The target was GTP diphosphokinase.

Target sequence: MARSQENHQKTIDPIIGKLKPKGIGLELDKIKITDLSNCRYSKRLLTKLMLVNKISKKKVDLNKIKKAIYFAKKYHGRQKRETGELYYSHPLEVAYMISDYLFRTDIIVTSILHDCIEDTLLTKEMIIQEFGHKIANQVEDLTRVKNDKKISAAEMVKILYQQQKQELLLIKLFDRLHNIQTVGAKPPEKGWRTILETLQVFLTVATYLKIPNVTGQLRTHCLNIIANYKKLNLYNNNAV

Starting binder sequence: MDKEKLIKLYSERIKALDKLEEVLEKVQRMFGNSGGGKGPPLPEKTFNESFAEVKKAFDEVKRLLEEIVKEIAK

Backbone model:
Amino acid sequence: MARSQENHQKTIDPIIGKLKPKGIGLELDKIKITDLSNCRYSKRLLTKLMLVNKISKKKVDLNKIKKAIYFAKKYHGRQKRETGELYYSHPLEVAYMISDYLFRTDIIVTSILHDCIEDTLLTKEMIIQEFGHKIANQVEDLTRVKNDKKISAAEMVKILYQQQKQELLLIKLFDRLHNIQTVGAKPPEKGWRTILETLQVFLTVATYLKIPNVTGQLRTHCLNIIANYKKLNLYNNNAV
Amino acid sequence: MDKEKLIKLYSERIKALDKLEEVLEKVQRMFGNSGGGKGPPLPEKTFNESFAEVKKAFDEVKRLLEEIVKEIAK
Repeated sequence: MARSQENHQKTIDPIIGKLKPKGIGLELDKIKITDLSNCRYSKRLLTKLMLVNKISKKKVDLNKIKKAIYFAKKYHGRQKRETGELYYSHPLEVAYMISDYLFRTDIIVTSILHDCIEDTLLTKEMIIQEFGHKIANQVEDLTRVKNDKKISAAEMVKILYQQQKQELLLIKLFDRLHNIQTVGAKPPEKGWRTILETLQVFLTVATYLKIPNVTGQLRTHCLNIIANYKKLNLYNNNAV
Repeated sequence: MDKEKLIKLYSERIKALDKLEEVLEKVQRMFGNSGGGKGPPLPEKTFNESFAEVKKAFDEVKRLLEEIVKEIAK
């Protein structure tokens, strides 16, 4: 038994485990770009990043970002949002939004992977191996578990705020902005809890970060839902 | 359905929504004035007090909406 179980456990996926970052870049570009470009969400994000790369002094590493998209698609698999869409569309849209504020490879990749440790079989160790310690630590900070219990969004935001991790706060903010757009699809009690959390916690974060466009969107959307609750899925027969 | 009760509930809901909006504006002024990034973050106590005030105003709106739905279903 000289071949340890650790060697088998350190192999992420037969395809991914055989792809090395140095050699993978060119081959991943040609093969993965074609596969990813057939996906509406991947094409939308990558097209934007390529165009911004052409005019930006600081460039993002498109090969690493394509790798992150592949991991999100693979590990989220057939998971679906409450709207019926494939779940991996969510982190890609979060990455799309945050790229207007922070045009950095590590932030974009962290955004793409931000739910993977929490919701999939992808582990911190796998992220270290494929993306390095910085990205892995950032994803872990966004998925913190306290004493074997998941902490609330409010507690997570308070922790990130006290630690002055403004970049990760921004990721959480866009995560919530995207999720609140579909809150009407949630069961009523989960929907109400999400709206309360948004007004209570995330509006405060957006105000602190001084992002008035997002502040306005969060406030207006939540107040409109409350004022027009009959037009949203929140009341769909659960009152009877 | 008691239409007089329902009219009263709608009026109370409008007042509760106005109160919630007032509370949200107060909290946003507080945290908007803490900008600049100099010095330590605002204390956790400040977050907790603000969160509780928003929750109280929000819960009143939710309570009234639930009463309205229950009354309509009669």

All structures and binding effects described here were computed rather than measured, and they may be mistaken.

The first round combined Q28Y and L42M. Gln28, in the binder's first helix, lay against target Leu203 and Thr207 and hydrogen-bonded to Thr207 and Arg219. Leu42, in the binder's loop, touched target Tyr161 and made backbone hydrogen bonds to Tyr161 and Gln162. As I read the prediction, the pair was a large loss for binding. Tyr28 merely rested on target Arg219, Met42 found no stable partner, and the binder shifted, surrendering contacts with target Tyr161, Thr204 and Lys210 while picking up others near the target's C-terminus. The lost hydrogen bonds may have been responsible, but neither mutation could be blamed individually.

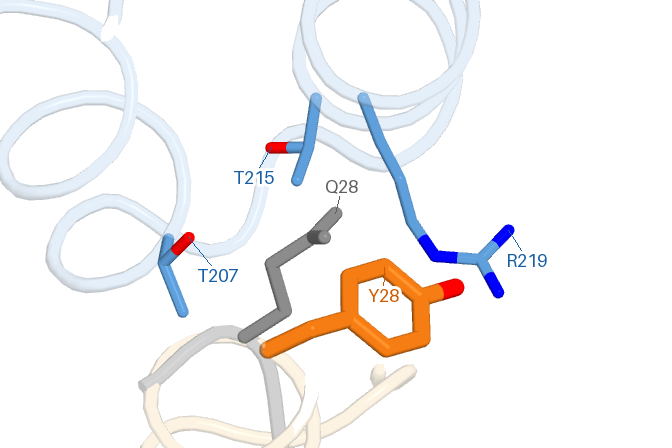
Q28Y with the old binder superimposed on the new pose, showing the old side chain in gray, the new one in orange, and target Thr207, Thr215 and Arg219 in blue. The close-ups each come from a single predicted structure, whose polar contacts are dashed; a bond that most other predictions lack is treated as absent in the text.

The second round applied Q28S alone, shortening the side chain that reached target Leu203, Thr207 and Arg219. Introduced into the current lead, still the starting design, it was predicted to impair binding severely. The variant could not be placed reliably on the target. Serine is polar, but was probably too short to span Thr207 and Arg219 as glutamine had.

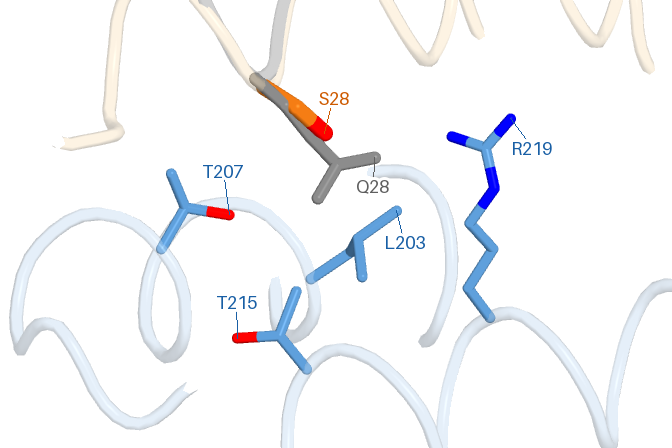
Q28S overlaid on the earlier design's pose, with target Leu203, Thr207, Thr215 and Arg219.

In the third round, L24Q replaced a leucine of the binder's first helix that sat against target Leu199. Modeling suggested that the binder lost much of its affinity. No dependable arrangement of the complex emerged, and a plausible explanation was that a polar amide made a poor partner for a hydrophobic patch.

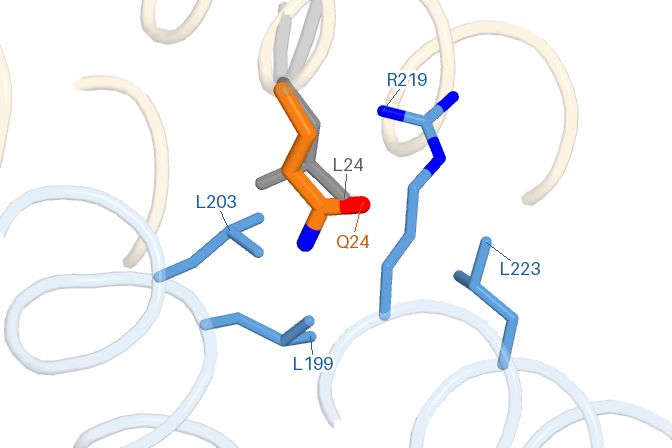
L24Q overlaid on the earlier design's pose, with target Leu199, Leu203, Arg219 and Leu223.

The fourth round tested K62N in the binder's second helix, where Lys62 formed a salt bridge with target Glu189 and leaned on Trp192. The model indicated a greatly weakened interface and offered no trustworthy binding geometry. Asparagine presumably lacked both the charge to pair with the glutamate and the long aliphatic stem to cover the tryptophan.

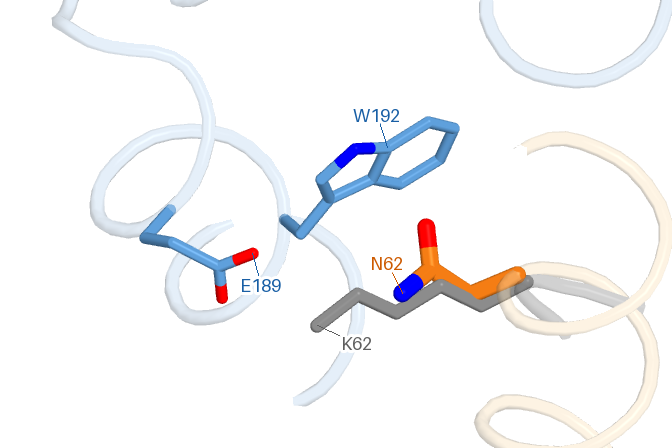
K62N overlaid on the earlier design's pose, with target Glu189 and Trp192.

The fifth round introduced Y10E in the first helix, where the tyrosine only grazed target Lys230. In the prediction, this variant seemed to bind more strongly than the current lead, and it was carried forward. Glu10 formed a salt bridge with Lys230, which also gained contacts with binder Ile68 and Val69. Target Trp192 acquired a hydrogen bond to binder Glu66 and lost its contact with Leu65. Pairing the lysine with an opposite charge may have helped settle this end of both helices.

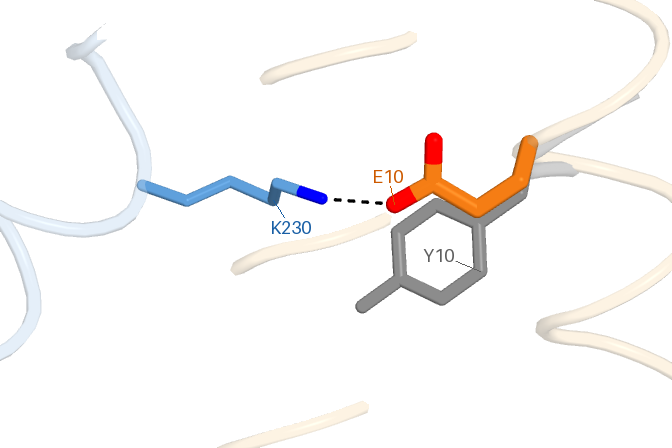
Y10E shown with target Lys230.

The sixth round made Q28I in the new lead, whose glutamine touched target Leu203 and hydrogen-bonded to Thr207 and Arg219. In terms of predicted binding, the mutation made the binder inferior to the current lead. Ile28 lay against Thr207 without either hydrogen bond, and a salt bridge from binder Glu21 to Arg219 also disappeared. Together with tyrosine and serine, isoleucine suggested that this site needed glutamine's particular combination of shape, reach and polarity.

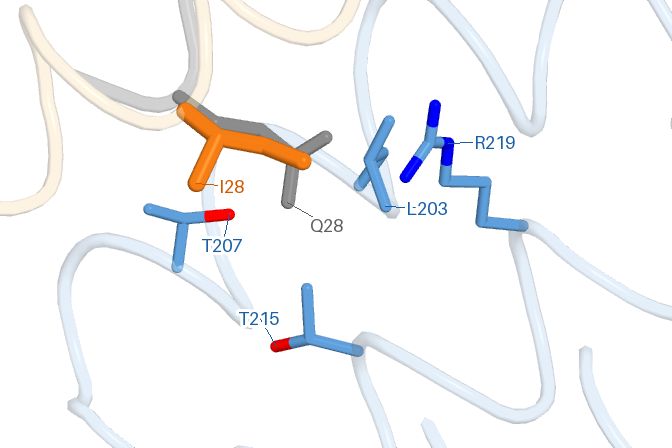
Q28I among target Leu203, Thr207, Thr215 and Arg219.

In the seventh round, F58R replaced a second-helix phenylalanine nestled among target Trp192, Ile195, Leu196, Leu199 and Ile226. I took the computed result as a major loss for binding. The variant had no credible placement, most likely because burying a charged group in so nonpolar a patch would be costly.

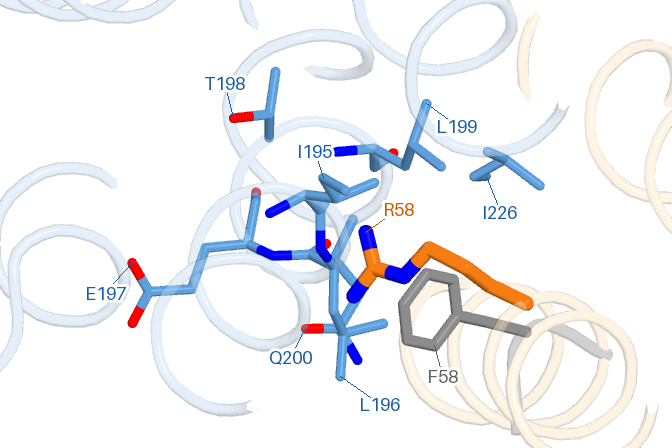
F58R overlaid on the earlier design's pose, with target residues including Ile195, Leu196, Leu199 and Ile226.

The eighth round paired E25D with F51M. Glu25, in the first helix, formed a salt bridge with target Arg219; Phe51, in the second, contacted target Lys158, Gln200 and Val201, with a backbone hydrogen bond to Gln200. Swapped into the current lead, the mutations boosted predicted binding, and both were kept alongside Y10E. Asp25 preserved the salt bridge, and Met51 retained all but the Lys158 contact. Binder Leu24, Val27 and Phe47 newly met target Arg219, Thr204 and Val201, respectively. A shorter acid or a more flexible hydrophobic side chain may have let the helices seat more closely, but their contributions were not separated.

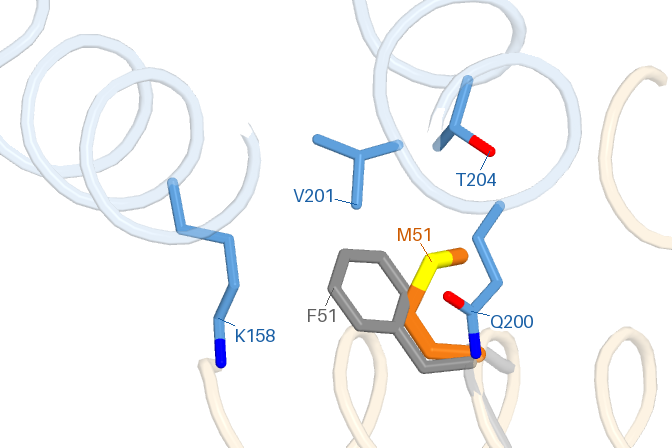
F51M among target Lys158, Gln200, Val201 and Thr204.

The ninth round tested E44V at a second-helix glutamate that only skimmed target Lys158 and Gln162. Modeling suggested that the binder retained its affinity, and the current lead stood. Val44 settled against Gln162, a contact apparently too peripheral to matter.

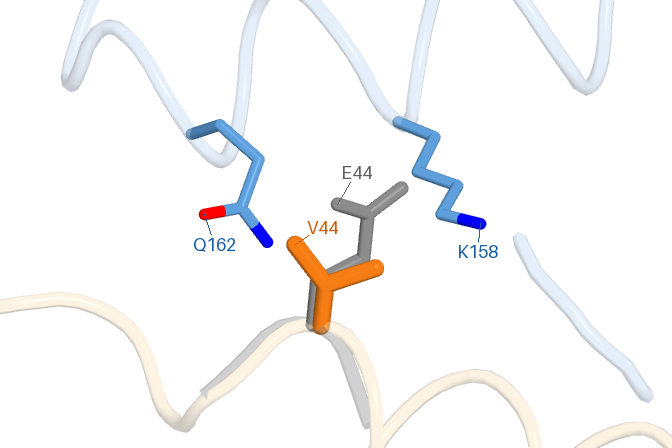
E44V beside target Lys158 and Gln162.

The tenth round combined E44M, at that same lightly engaged position, with E21D in the first helix, where Glu21 paired with target Arg219 and touched Leu223. According to the model, the interface remained about as strong, and neither mutation was adopted. Asp21 kept the salt bridge and added a backbone hydrogen bond to Arg219, but left Leu223. Met44 reached target Lys158, Tyr161 and Gln162, while binder Phe31 lost Tyr161 and Pro41 lost Gln162, so gains and losses may have cancelled.

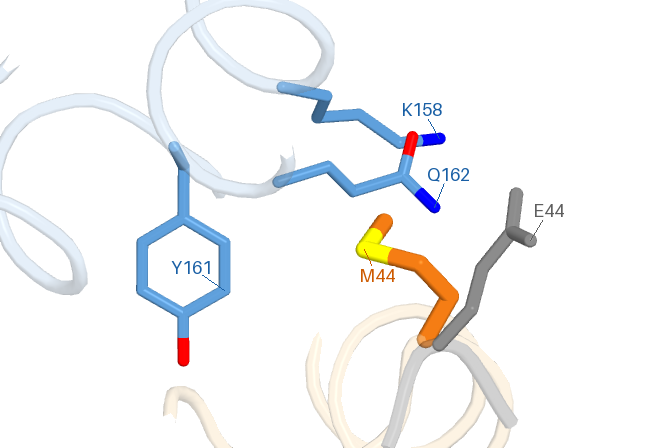
E44M beside target Lys158, Tyr161 and Gln162.

The eleventh round joined L24Q with G37K. Binder Leu24 now lay against target Leu199 and Arg219, while Gly37 in the loop scarcely reached target Gln166, Tyr208 and Lys210. The modeled variant appeared to bind far less strongly than the current lead. Gln24 hydrogen-bonded to the Leu199 backbone and touched target Leu203, Lys37 had no lasting partner, and contacts with target Trp192, Thor204 and Val205 were lost. Given the third round, L24Q was the likelier cause, although a cost from G37K could not be excluded.

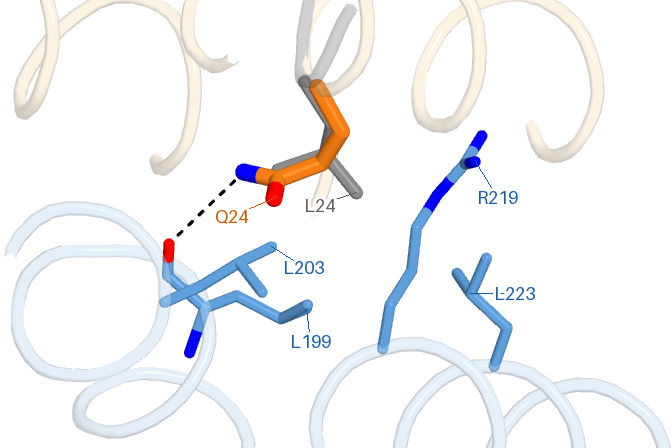
L24Q among target Leu199, Leu203, Arg219 and Leu223.

In the twelfth round, L42Y altered the loop residue that made a backbone hydrogen bond to target Tyr161. In expected binding, the variant was on par with the current lead, which was retained. Tyr42 kept that bond, added another to target Gln162 and rested on Tyr208, while binder Phe31 parted from Tyr161. An attachment made through the backbone could explain why the larger side chain was tolerated.

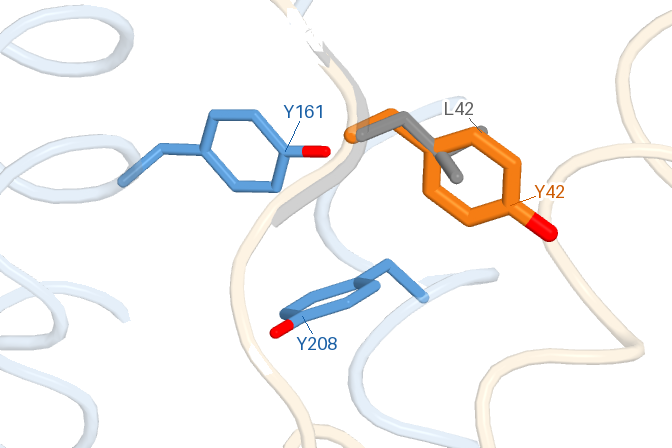
L42Y with target Tyr161 and Tyr208.

The thirteenth round combined D25S and E66D. Binder Asp25 paired with target Arg219, and Glu66, in the second helix, hydrogen-bonded to target Trp192 while lying near the similarly charged Glu189. To my eye, the prediction showed no real change in binding, and the lead stayed. Ser25 hydrogen-bonded to Arg219, and Asp66 to target Tyr235. Arg219 lost its salt bridges to binder positions 21 and 25, a cost perhaps offset by reduced charge repulsion and new contacts with target Tyr229.

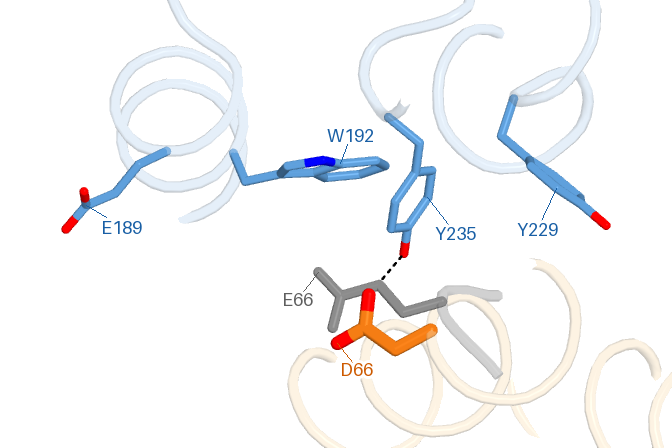
E66D with target Glu189, Trp192, Tyr229 and Tyr235.

The fourteenth round tested E66Y, removing the acid that bonded to target Trp192 near Glu189. Placed in the current lead, it did not appreciably alter predicted binding and was not kept. Tyr66 both hydrogen-bonded to Trp192 and lay against it, but target Lys230 lost its contacts with binder Glu10 and Ile68. A better local fit may thus have been paid for elsewhere.

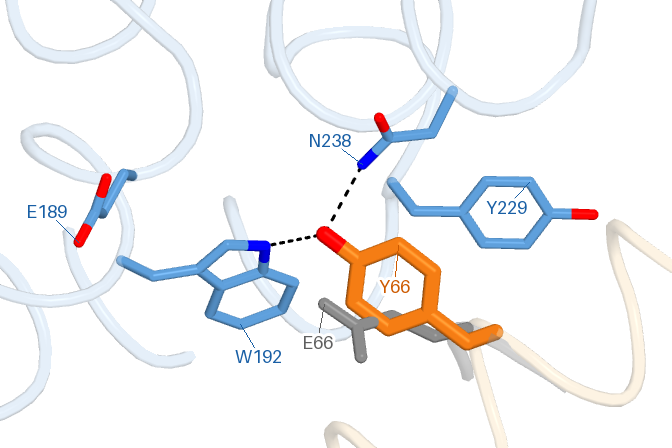
E66Y with target Glu189, Trp192, Tyr229 and Asn238.

The fifteenth round paired E21F with F58D. Binder Glu21 engaged target Arg219 and Leu223, and Phe58 sat among target Trp192, Ile195, Leu196 and Ile226. Modeling suggested a steep fall in affinity and yielded no reliable complex. As with arginine, a charge at position 58 probably clashed with its hydrophobic surroundings, though removing the acid at 21 might have contributed.

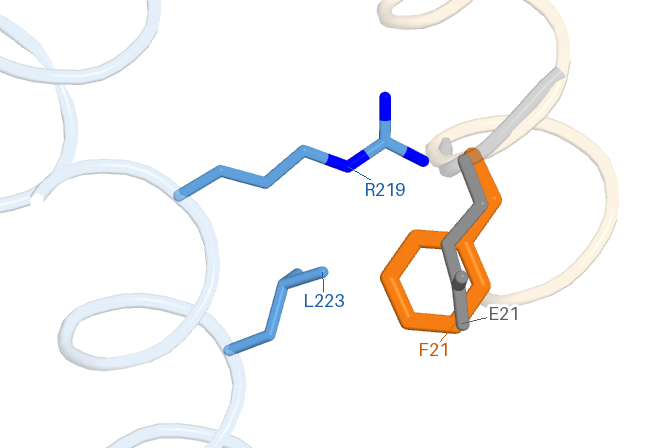
E21F overlaid on the earlier design's pose, with target Arg219 and Leu223.

In the sixteenth round, K62E reversed the charge of the lysine that paired with target Glu189 and rested on Trp192. The model pointed to a weaker interface than that of the current lead. Glu62 only brushed target Trp192 and Tyr235, and binder Glu66 lost its hydrogen bond to Trp192. Both replacements at position 62 thus argued for a long, positive side chain, although they were made in different backgrounds and their severity was not directly comparable.

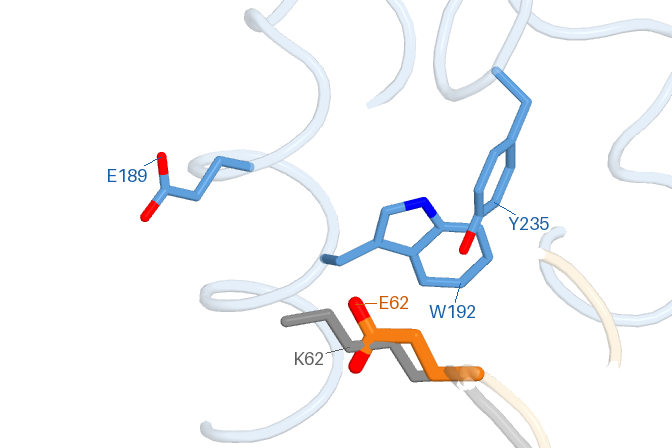
K62E with target Glu189, Trp192 and Tyr235.

The seventeenth round combined E66I and V69A in the second helix, where Glu66 bonded to target Trp192 and Val69 touched target Tyr229 and Lys230. The variant seemed, in the prediction, to bind about as strongly as the current lead, which it did not replace. Neither new residue held a consistent contact, and the salt bridge from binder Glu10 to Lys230 vanished. These interactions may have been dispensable, or balanced by relief of the repulsion with target Glu189 and new contacts with Leu203 and Lys158.

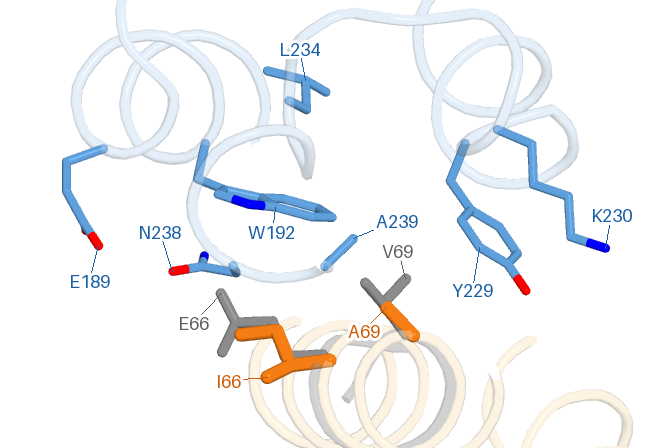
V69A and E66I with target residues including Glu189, Trp192, Tyr229 and Lys230.

The eighteenth round introduced P40L at a loop proline in only glancing contact with target Gln164 and Tyr208. For predicted binding, the mutation left the binder level with the current lead, and it was not adopted. Leu40 was equally remote from both residues, which probably explained the indifference.

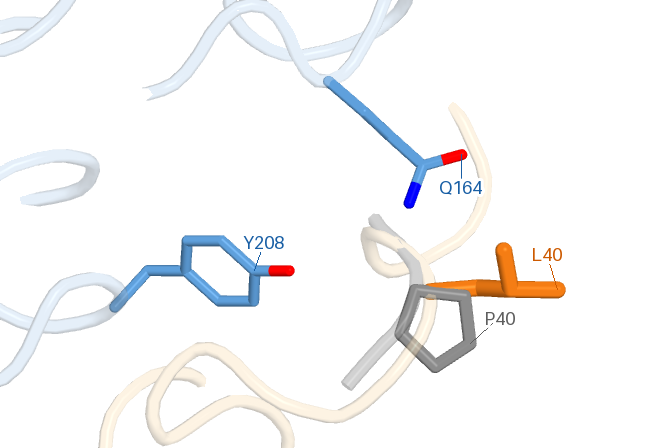
P40L near target Gln164 and Tyr208.

The best design overall was that of the eighth round, carrying Y10E, E25D and F51M, and its predicted binding ranked far above that of the start.

Final binder sequence: MDKEKLIKLESERIKALDKLEEVLDKVQRMFGNSGGGKGPPLPEKTFNESMAEVKKAFDEVKRLLEEIVKEIAK

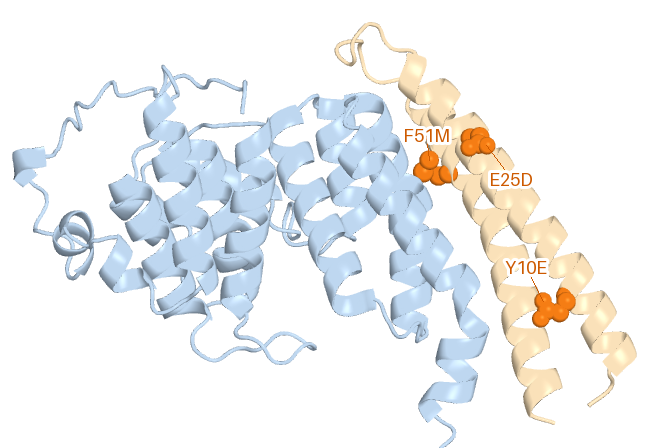
The whole final complex, with the target in pale blue, the binder in pale orange and the side chains that differ from the start as orange spheres.

Taken together, the predictions favored a hydrophobic center flanked by well-matched polar groups. The clearest requirements on the binder were a large nonpolar residue, Phe58, against target Trp192, Ile195, Leu196 and Ile226; a nonpolar Leu24 against target Leu199; the amide of Gln28 linking target Thr207 and Arg219; and a long, positive Lys62 beside target Glu189 and Trp192. They also favored glutamate over tyrosine at binder position 10, facing target Lys230, although its salt bridge could be lost without net penalty, and they favored Asp25 and Met51 as a pair.

Binder positions 40, 44, 66 and 69 tolerated the substitutions tried, as did position 42 with tyrosine, and added contacts at such sites brought no predicted gain. The changes to avoid, according to the predictions, were a charge at position 58, a polar side chain at 24, a shorter, nonpolar or aromatic replacement for Gln28, and loss or reversal of the positive charge at 62.